# Antibody Fv design review: large ribosomal subunit protein uL29

Target, large ribosomal subunit protein uL29 from the Patescibacteria group: MPKKHSLTEKNPSELTEMLSKQREELRTLRFAAAGARPKDSSAPKKARKQIARILTELHSRAIN

Starting Fv, numbered sequentially along each chain: VH: QVQLVQSGAEVKKPGASVKVSCKAFGYSSTPLEIHWVRQAPGQGLEWVGWIVDPEGFIKYAQKFQGRVTMTRDTSISTAYMELSRLRSDDTAVYYCARDKSSSRYDAQPVWGQGTMVTVSS VL: DIQMTQSPSSVSASVGDRVTIACRASQDIRRYLNWYQQRPGKAPQLLIYAASKLASGVPSRFSGSGSGTDFTLTINSLQPEDFATYYCQQGWKLPSTFGGGTKLEIK

Backbone model:
Amino acid sequence: MPKKHSLTEKNPSELTEMLSKQREELRTLRFAAAGARPKDSSAPKKARKQIARILTELHSRAIN
Amino acid sequence: QVQLVQSGAEVKKPGASVKVSCKAFGYSSTPLEIHWVRQAPGQGLEWVGWIVDPEGFIKYAQKFQGRVTMTRDTSISTAYMELSRLRSDDTAVYYCARDKSSSRYDAQPVWGQGTMVTVSS
Amino acid sequence: DIQMTQSPSSVSASVGDRVTIACRASQDIRRYLNWYQQRPGKAPQLLIYAASKLASGVPSRFSGSGSGTDFTLTINSLQPEDFATYYCQQGWKLPSTFGGGTKLEIK
């Protein structure tokens, strides 16, 4: 199970793969909301938070 | 299975620009990153840069700062590397590489076949 | 930038020999170390990723080991098709840097 700092233990390729998966999940959640209510109403917020964490980590790798 | 197919060989004069393309086949989702690597005749491998799609994160090796531009077109699953103000020591085979989609975090690269760029007077 | 140092730069060996190639990183790269084989006129081909995992279709006579800064590629019972140049590459940080290569020649 990943710990609080597990993103720092990932390389850029792993982070970009995680980002792709989270963005696809968010697209699926948004599409489902347009057609029907999603079961977990907090899931889009959780996905956005994870995307933000991954982007922050990738940004730090790109500048350093 | 993912395959990267690059554009054909190019012959350029010093001072010109070259744009190499890298098209992905067998990919089920938008590519997230492409590395560009070159190899001069008889020499080792040299990293040129990296682009993350669609976020637009880009990093170029310092040696190429100001002369290289990496772009992509998601609608045709194609990445591009453009190198300007070419000189004879830019003669090399240019490769694109990207991670193969894996079950989780152990990614392995997939390489294109290479594009020979020859810069001659 | 993480410097990758390969040794030896070349080695002569015979079919059936066991060969070991070393790769040292200037800083801890965990296990994010790839090994490539390159035959003349061809693109590099992945042999080993994540320091020790064999890529698809690679014969078991190839093995990789190490973590942190010191890594080894071992080729057991060399075959004629193994005479090529070998490169290590770190995938931990950008720029993703390569070793200088090891040319494996027939004795």

Every structure and outcome here is a model prediction, and none comes from an experiment.

## Heavy-chain Leu32→Gln and Trp50→Met

The candidate bearing heavy-chain Leu32→Gln and Trp50→Met is predicted to engage the target far less tightly than the starting baseline. Originally, Leu32 in CDR-H1 rests against target Thr16 and Ser20, and Trp50 in CDR-H2 covers target Leu58 and Ala62. The candidate cannot be placed reliably. Lost hydrophobic surface is a plausible cause, but neither swap can be singled out.

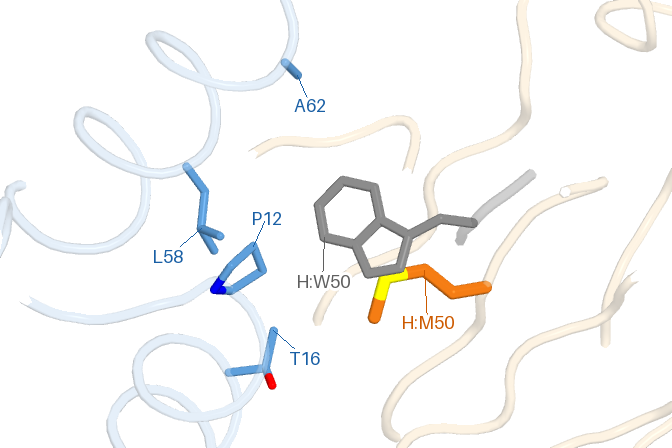
Heavy-chain Trp50→Met, with the old side chain gray, the new one orange, and target Pro12, Thr16, Leu58 and Ala62 blue. The close-ups each come from a single predicted structure, whose polar contacts are dashed; the text goes by what most predictions agree on, which may be fewer bonds.

## Heavy-chain Trp50→Leu and light-chain Gly91→His

The prediction for heavy-chain Trp50→Leu with light-chain Gly91→His is a large setback. In the baseline, Gly91 in CDR-L3 hydrogen-bonds through its backbone to target Asn11. No dependable pose emerges after the swaps. Histidine may crowd that close approach, or the loss of the tryptophan ring, shared with the previous candidate, may be responsible.

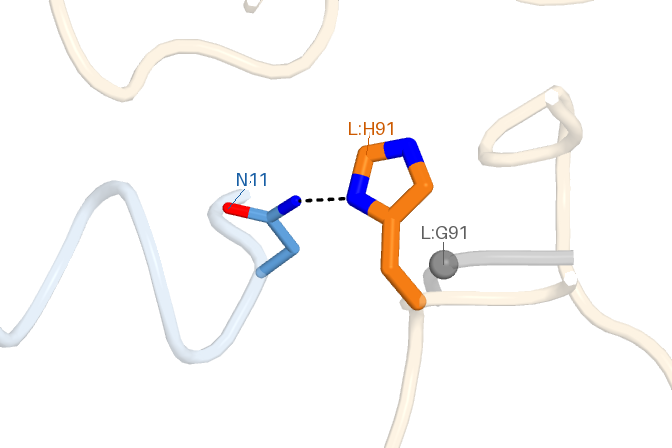
Light-chain Gly91→His beside target Asn11.

## Light-chain Tyr32→Arg

With light-chain Tyr32→Arg, modelled binding drops. This CDR-L1 tyrosine lies against target Asn11 and Glu14, and hydrogen-bonds to target Glu14 and the Glu9 backbone. Arginine looks suited to such acidic neighbours, but its placement is uncertain, so the contacts cannot explain the drop.

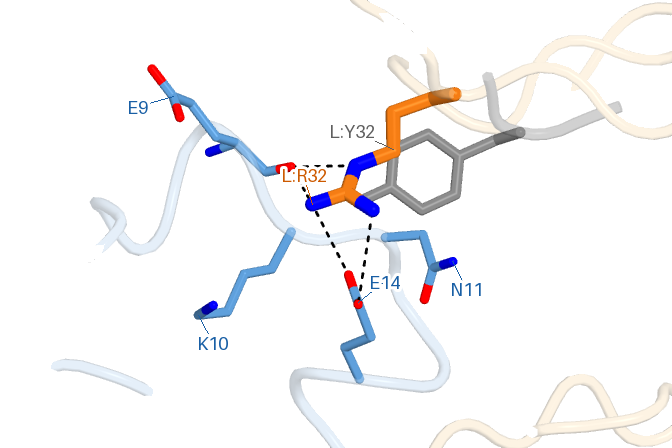
Light-chain Tyr32→Arg with target Glu9, Lys10, Asn11 and Glu14.

## Light-chain Gly91→Asp and Lys93→Arg

Adding light-chain Gly91→Asp and Lys93→Arg should make binding tighter, according to the model. Asp91 keeps the backbone hydrogen bond to target Asn11. Lys93 has no consistent partner, whereas Arg93 hydrogen-bonds to the backbone of target Thr8, despite approaching the positive charge of target Arg61. Arginine's longer reach may supply the gain, although neither swap is tested alone. Both enter the baseline.

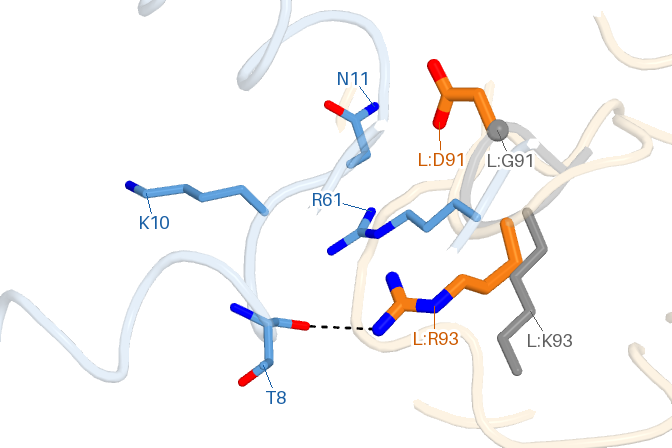
Light-chain Gly91→Asp and Lys93→Arg with target Thr8, Lys10, Asn11 and Arg61.

## Heavy-chain Leu32→His

Heavy-chain Leu32→His is expected to raise affinity greatly. Leu32 only grazes target Thr16 and Ser20 in the current baseline, and histidine makes no lasting contact, so the benefit appears indirect. Heavy-chain Trp50 gains target Thr16 and Ile63. Heavy-chain Phe57 gains target Thr16 while leaving His59 and Ala62, and heavy-chain Glu55 leaves target Leu55. Better seating of the CDR-H2 aromatic rings is one reading. His32 joins the baseline.

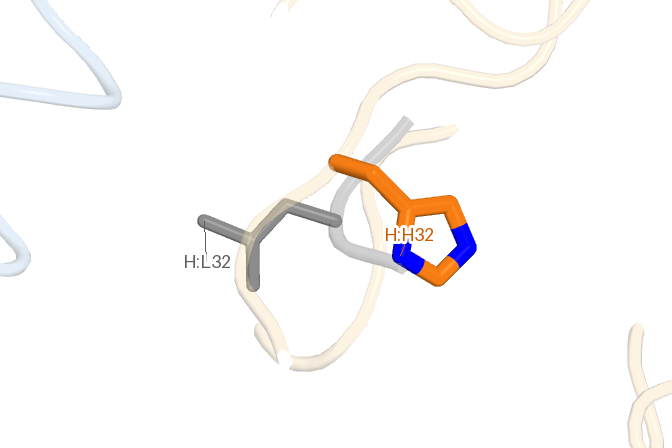
Heavy-chain Leu32→His, with the old binder overlaid on the new pose.

## Heavy-chain Phe57→Ile and Ser103→Thr

The candidate carrying heavy-chain Phe57→Ile and Ser103→Thr is predicted to bind less tightly than the baseline. Phe57 spans target Thr16, Leu19, Leu55, Leu58, Ile63 and Asn64, while isoleucine reaches only target Leu58 and His59. In CDR-H3, Thr103 brushes target Glu17, where serine has no regular contact. The smaller side chain at 57 probably underfills this largely hydrophobic patch, though the pair leaves that open.

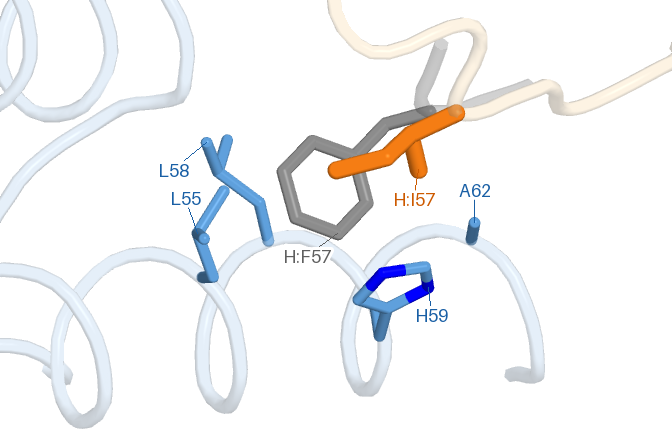
Heavy-chain Phe57→Ile, overlaid on the new pose, with target Leu55, Leu58, His59 and Ala62.

## Heavy-chain Glu33→Asp and Ser103→Thr

For heavy-chain Glu33→Asp with Ser103→Thr, the computed result is a large setback. Glu33 in CDR-H1 sits against target Ser13 and hydrogen-bonds to it. Aspartate keeps the charge but is one methylene shorter, and merely skims target Thr16. Thr103 again brushes target Glu17, and heavy-chain Phe57 loses target Thr16 and Leu19. Insufficient reach at 33 is a likely contributor.

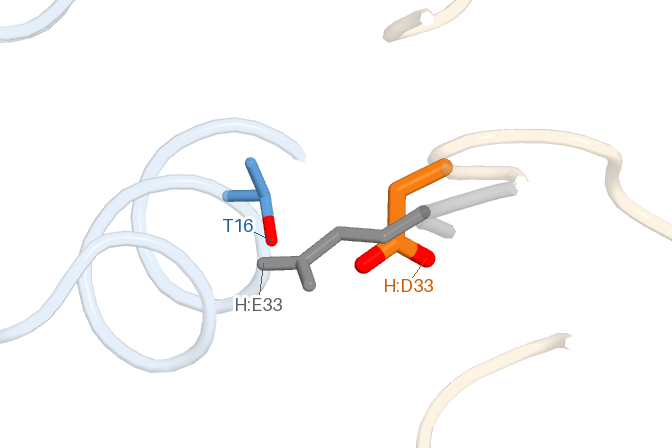
Heavy-chain Glu33→Asp, overlaid on the new pose, near target Thr16.

## Heavy-chain Phe57→Ile and Ser102→Pro

With heavy-chain Phe57→Ile and Ser102→Pro, binding falls in the model. Ile57 again holds only target Leu58 and His59. Pro102 settles against target Glu14 and Glu17, where serine only grazes Glu17. The added CDR-H3 contact apparently does not make up for the missing ring.

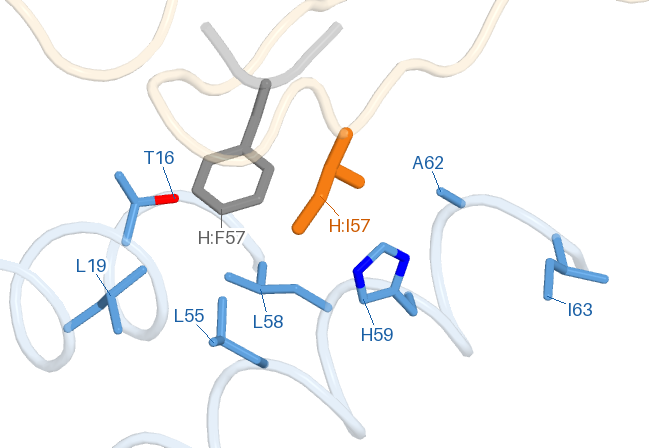
Heavy-chain Phe57→Ile with target Thr16, Leu19, Leu55, Leu58, His59, Ala62 and Ile63.

## Heavy-chain Arg104→Asp and light-chain Tyr32→Gln

Adding heavy-chain Arg104→Asp and light-chain Tyr32→Gln should leave predicted binding about the same. The salt bridge from Arg104 to target Glu17 disappears. Gln32 loses target Glu14 but keeps the contact with target Asn11 and the hydrogen bond to the Glu9 backbone. Heavy-chain His32 now meets target Thr16 and Glu17, which may offset the losses. Neither swap is carried forward.

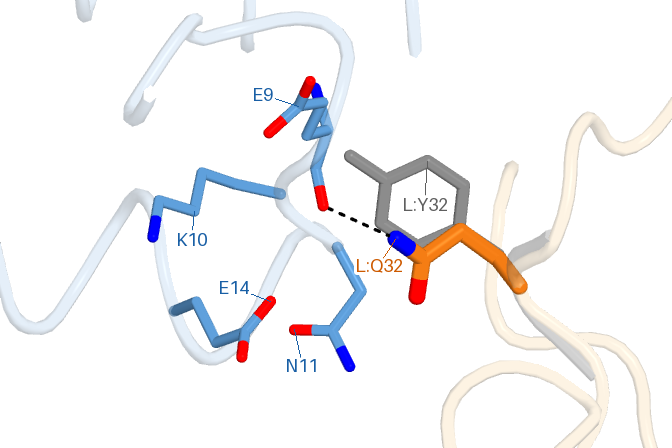
Light-chain Tyr32→Gln, overlaid on the new pose, with target Glu9, Lys10, Asn11 and Glu14.

## Heavy-chain Lys100→Ala and Ser101→Val

Heavy-chain Lys100→Ala and Ser101→Val are together expected to lower affinity. Neither original residue engages the target consistently, nor does Ala100, and Val101 only skims target Ser13. The contacts do not explain the loss, though a change in CDR-H3 shape is possible.

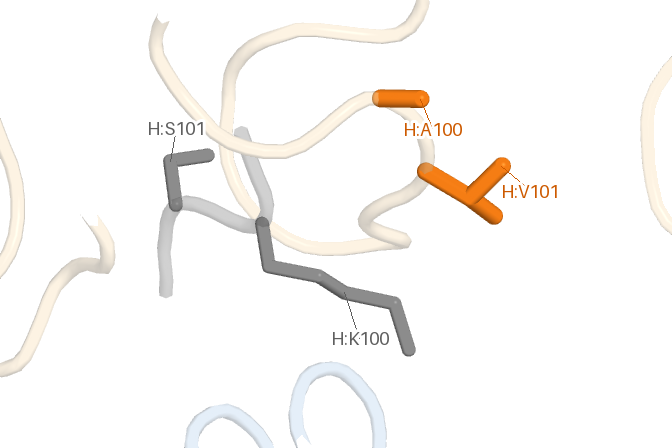
Heavy-chain Lys100→Ala and Ser101→Val, overlaid on the new pose.

## Heavy-chain Glu33→Asp and Ser101→Val

The candidate bearing heavy-chain Glu33→Asp and Ser101→Val is modelled to bind far less tightly than the baseline. Asp33 again gives up the hydrogen bond to target Ser13, and heavy-chain Phe57 again leaves target Thr16 and Leu19. Val101 makes only a glancing contact with target Glu17. Large losses with different partner swaps point toward Asp33, without isolating it.

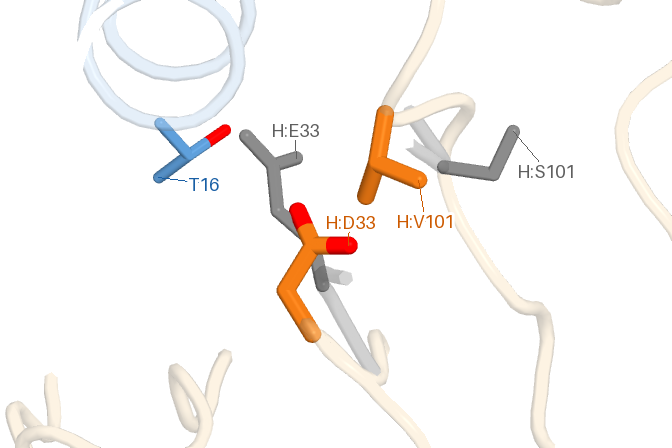
Heavy-chain Glu33→Asp and Ser101→Val, overlaid on the new pose, with target Thr16.

## Heavy-chain Ser102→Pro and Ser103→Thr

Heavy-chain Ser102→Pro with Ser103→Thr is predicted to be a roughly neutral change. Pro102 extends serine's light touch on target Glu17 into contact with target Ser13, Glu14 and Glu17, while Thr103 stays marginal. The extra contact brings no clear gain, so the baseline stands. The result does suggest that the earlier losses involving these swaps come mainly from their partners.

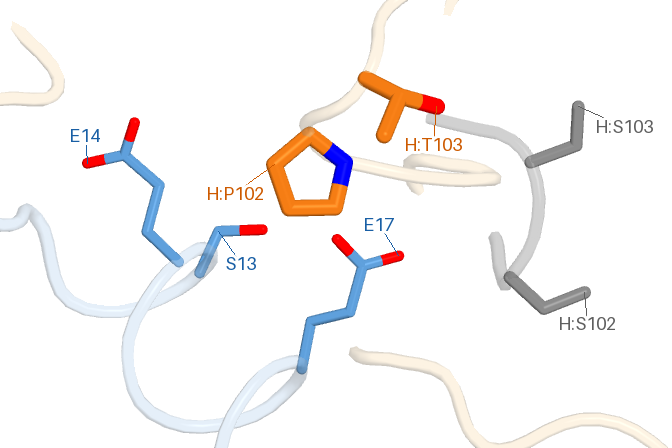
Heavy-chain Ser102→Pro and Ser103→Thr, overlaid on the new pose, with target Ser13, Glu14 and Glu17.

## Heavy-chain Phe57→Ile

With heavy-chain Phe57→Ile alone, computed binding drops. The ring's broad footprint again contracts to target Leu58 and His59. Heavy-chain Trp50 moves from target Thr16 and Ile63 to Leu58, and heavy-chain Val52 also loses target Thr16. This swap is enough to cause a loss, which suggests that the patch needs phenylalanine's size and flat shape as well as its hydrophobicity.

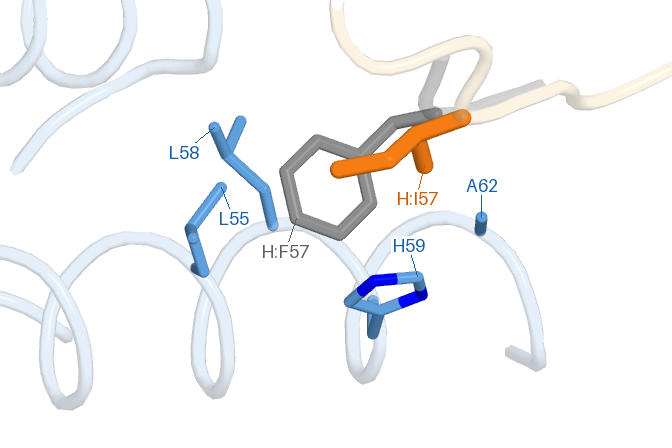
Heavy-chain Phe57→Ile, overlaid on the new pose, beside target Leu55, Leu58, His59 and Ala62.

## Heavy-chain Pro31→Ala and Ser103→Thr

Adding heavy-chain Pro31→Ala and Ser103→Thr should weaken binding, by the model's estimate. Pro31 only grazes target Ser20, whereas Ala31 lies against target Leu19 and Ser20. Position 103 has no stable partner before or after. The pose shifts, and heavy-chain Trp50 and Val52 both lose target Thr16. Proline's rigidity may help hold CDR-H1 in a shape that supports those contacts.

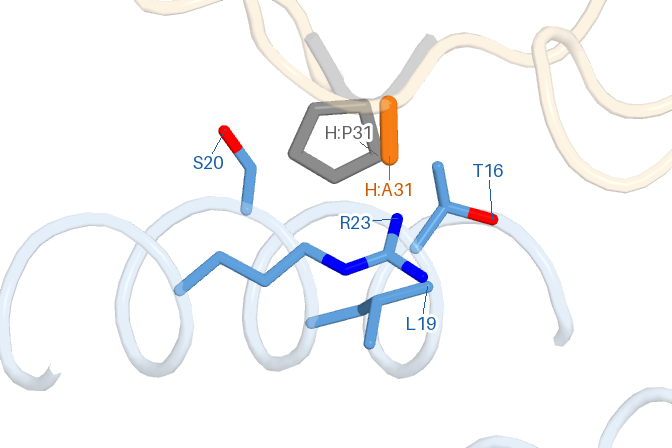
Heavy-chain Pro31→Ala, overlaid on the new pose, with target Thr16, Leu19, Ser20 and Arg23.

## Heavy-chain Arg104→His and light-chain Tyr32→Trp

Heavy-chain Arg104→His with light-chain Tyr32→Trp is expected to lower affinity. His104 loses the salt bridge to target Glu17. Trp32 keeps the bond to the target Glu9 backbone and adds contact with target Lys10, but no longer hydrogen-bonds to target Glu14. The neutral Asp104 and Gln32 candidate loses the same polar interactions, so the difference may lie elsewhere: here heavy-chain Trp50 and Phe57 both leave target Ile63.

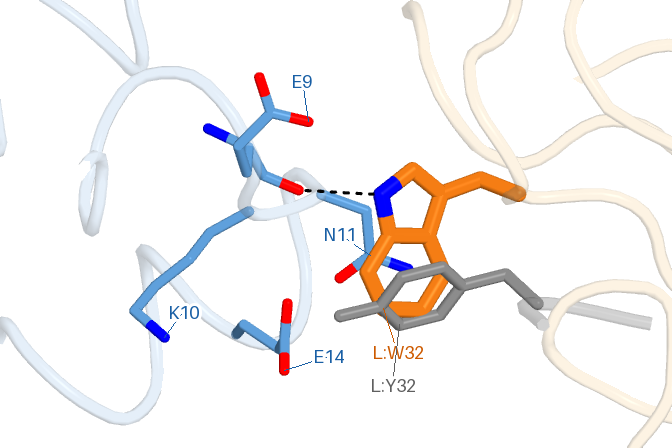
Light-chain Tyr32→Trp with target Glu9, Lys10, Asn11 and Glu14.

## The final design and what the predictions favor

The best design carries light-chain Gly91→Asp and Lys93→Arg plus heavy-chain Leu32→His. It is predicted to bind far better than the start, with moderate confidence in the modelled interface.

Final Fv: VH: QVQLVQSGAEVKKPGASVKVSCKAFGYSSTPHEIHWVRQAPGQGLEWVGWIVDPEGFIKYAQKFQGRVTMTRDTSISTAYMELSRLRSDDTAVYYCARDKSSSRYDAQPVWGQGTMVTVSS VL: DIQMTQSPSSVSASVGDRVTIACRASQDIRRYLNWYQQRPGKAPQLLIYAASKLASGVPSRFSGSGSGTDFTLTINSLQPEDFATYYCQQDWRLPSTFGGGTKLEIK

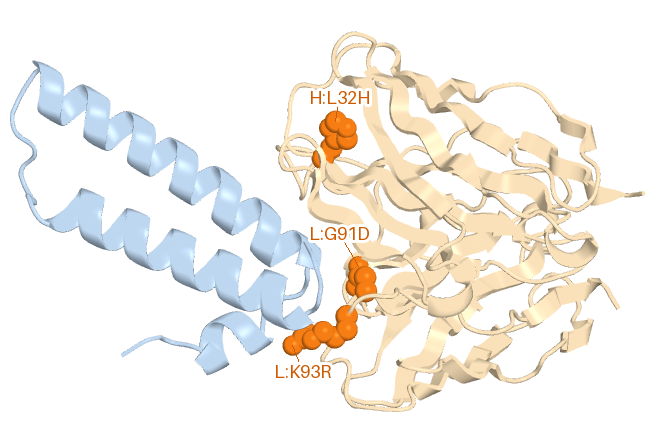
The final complex, with the target pale blue, the binder pale orange and the changed side chains as orange spheres.

The predictions favor aromatic rings at heavy-chain 50 and 57, covering the patch around target Pro12, Thr16, Leu19, Leu55, Leu58 and Ile63. The evidence is direct for Phe57 and comes only from paired swaps for Trp50. In the heavy chain's CDR-H1, they favor a glutamate at 33 that reaches target Ser13, histidine at 32 and probably proline at 31, the last two apparently for positioning.

In the light chain, they favor Asp91 and Arg93 together, bonding to target Asn11 and the backbone of target Thr8 and Lys10. Light-chain 32 suits a neutral hydrogen-bond donor facing the target Glu9 backbone: tyrosine, with glutamine tolerated in one pairing.

The predictions argue against heavy-chain Ile57 and light-chain Arg32. On paired evidence, they also disfavor heavy-chain Asp33, Met50, Leu50 and the Ala100 and Val101 combination, and warrant caution with light-chain His91 and Trp32. Extra CDR-H3 contact near target Glu17 brings no clear predicted gain in these candidates, so preserving the aromatic packing and the bond to target Ser13 comes first.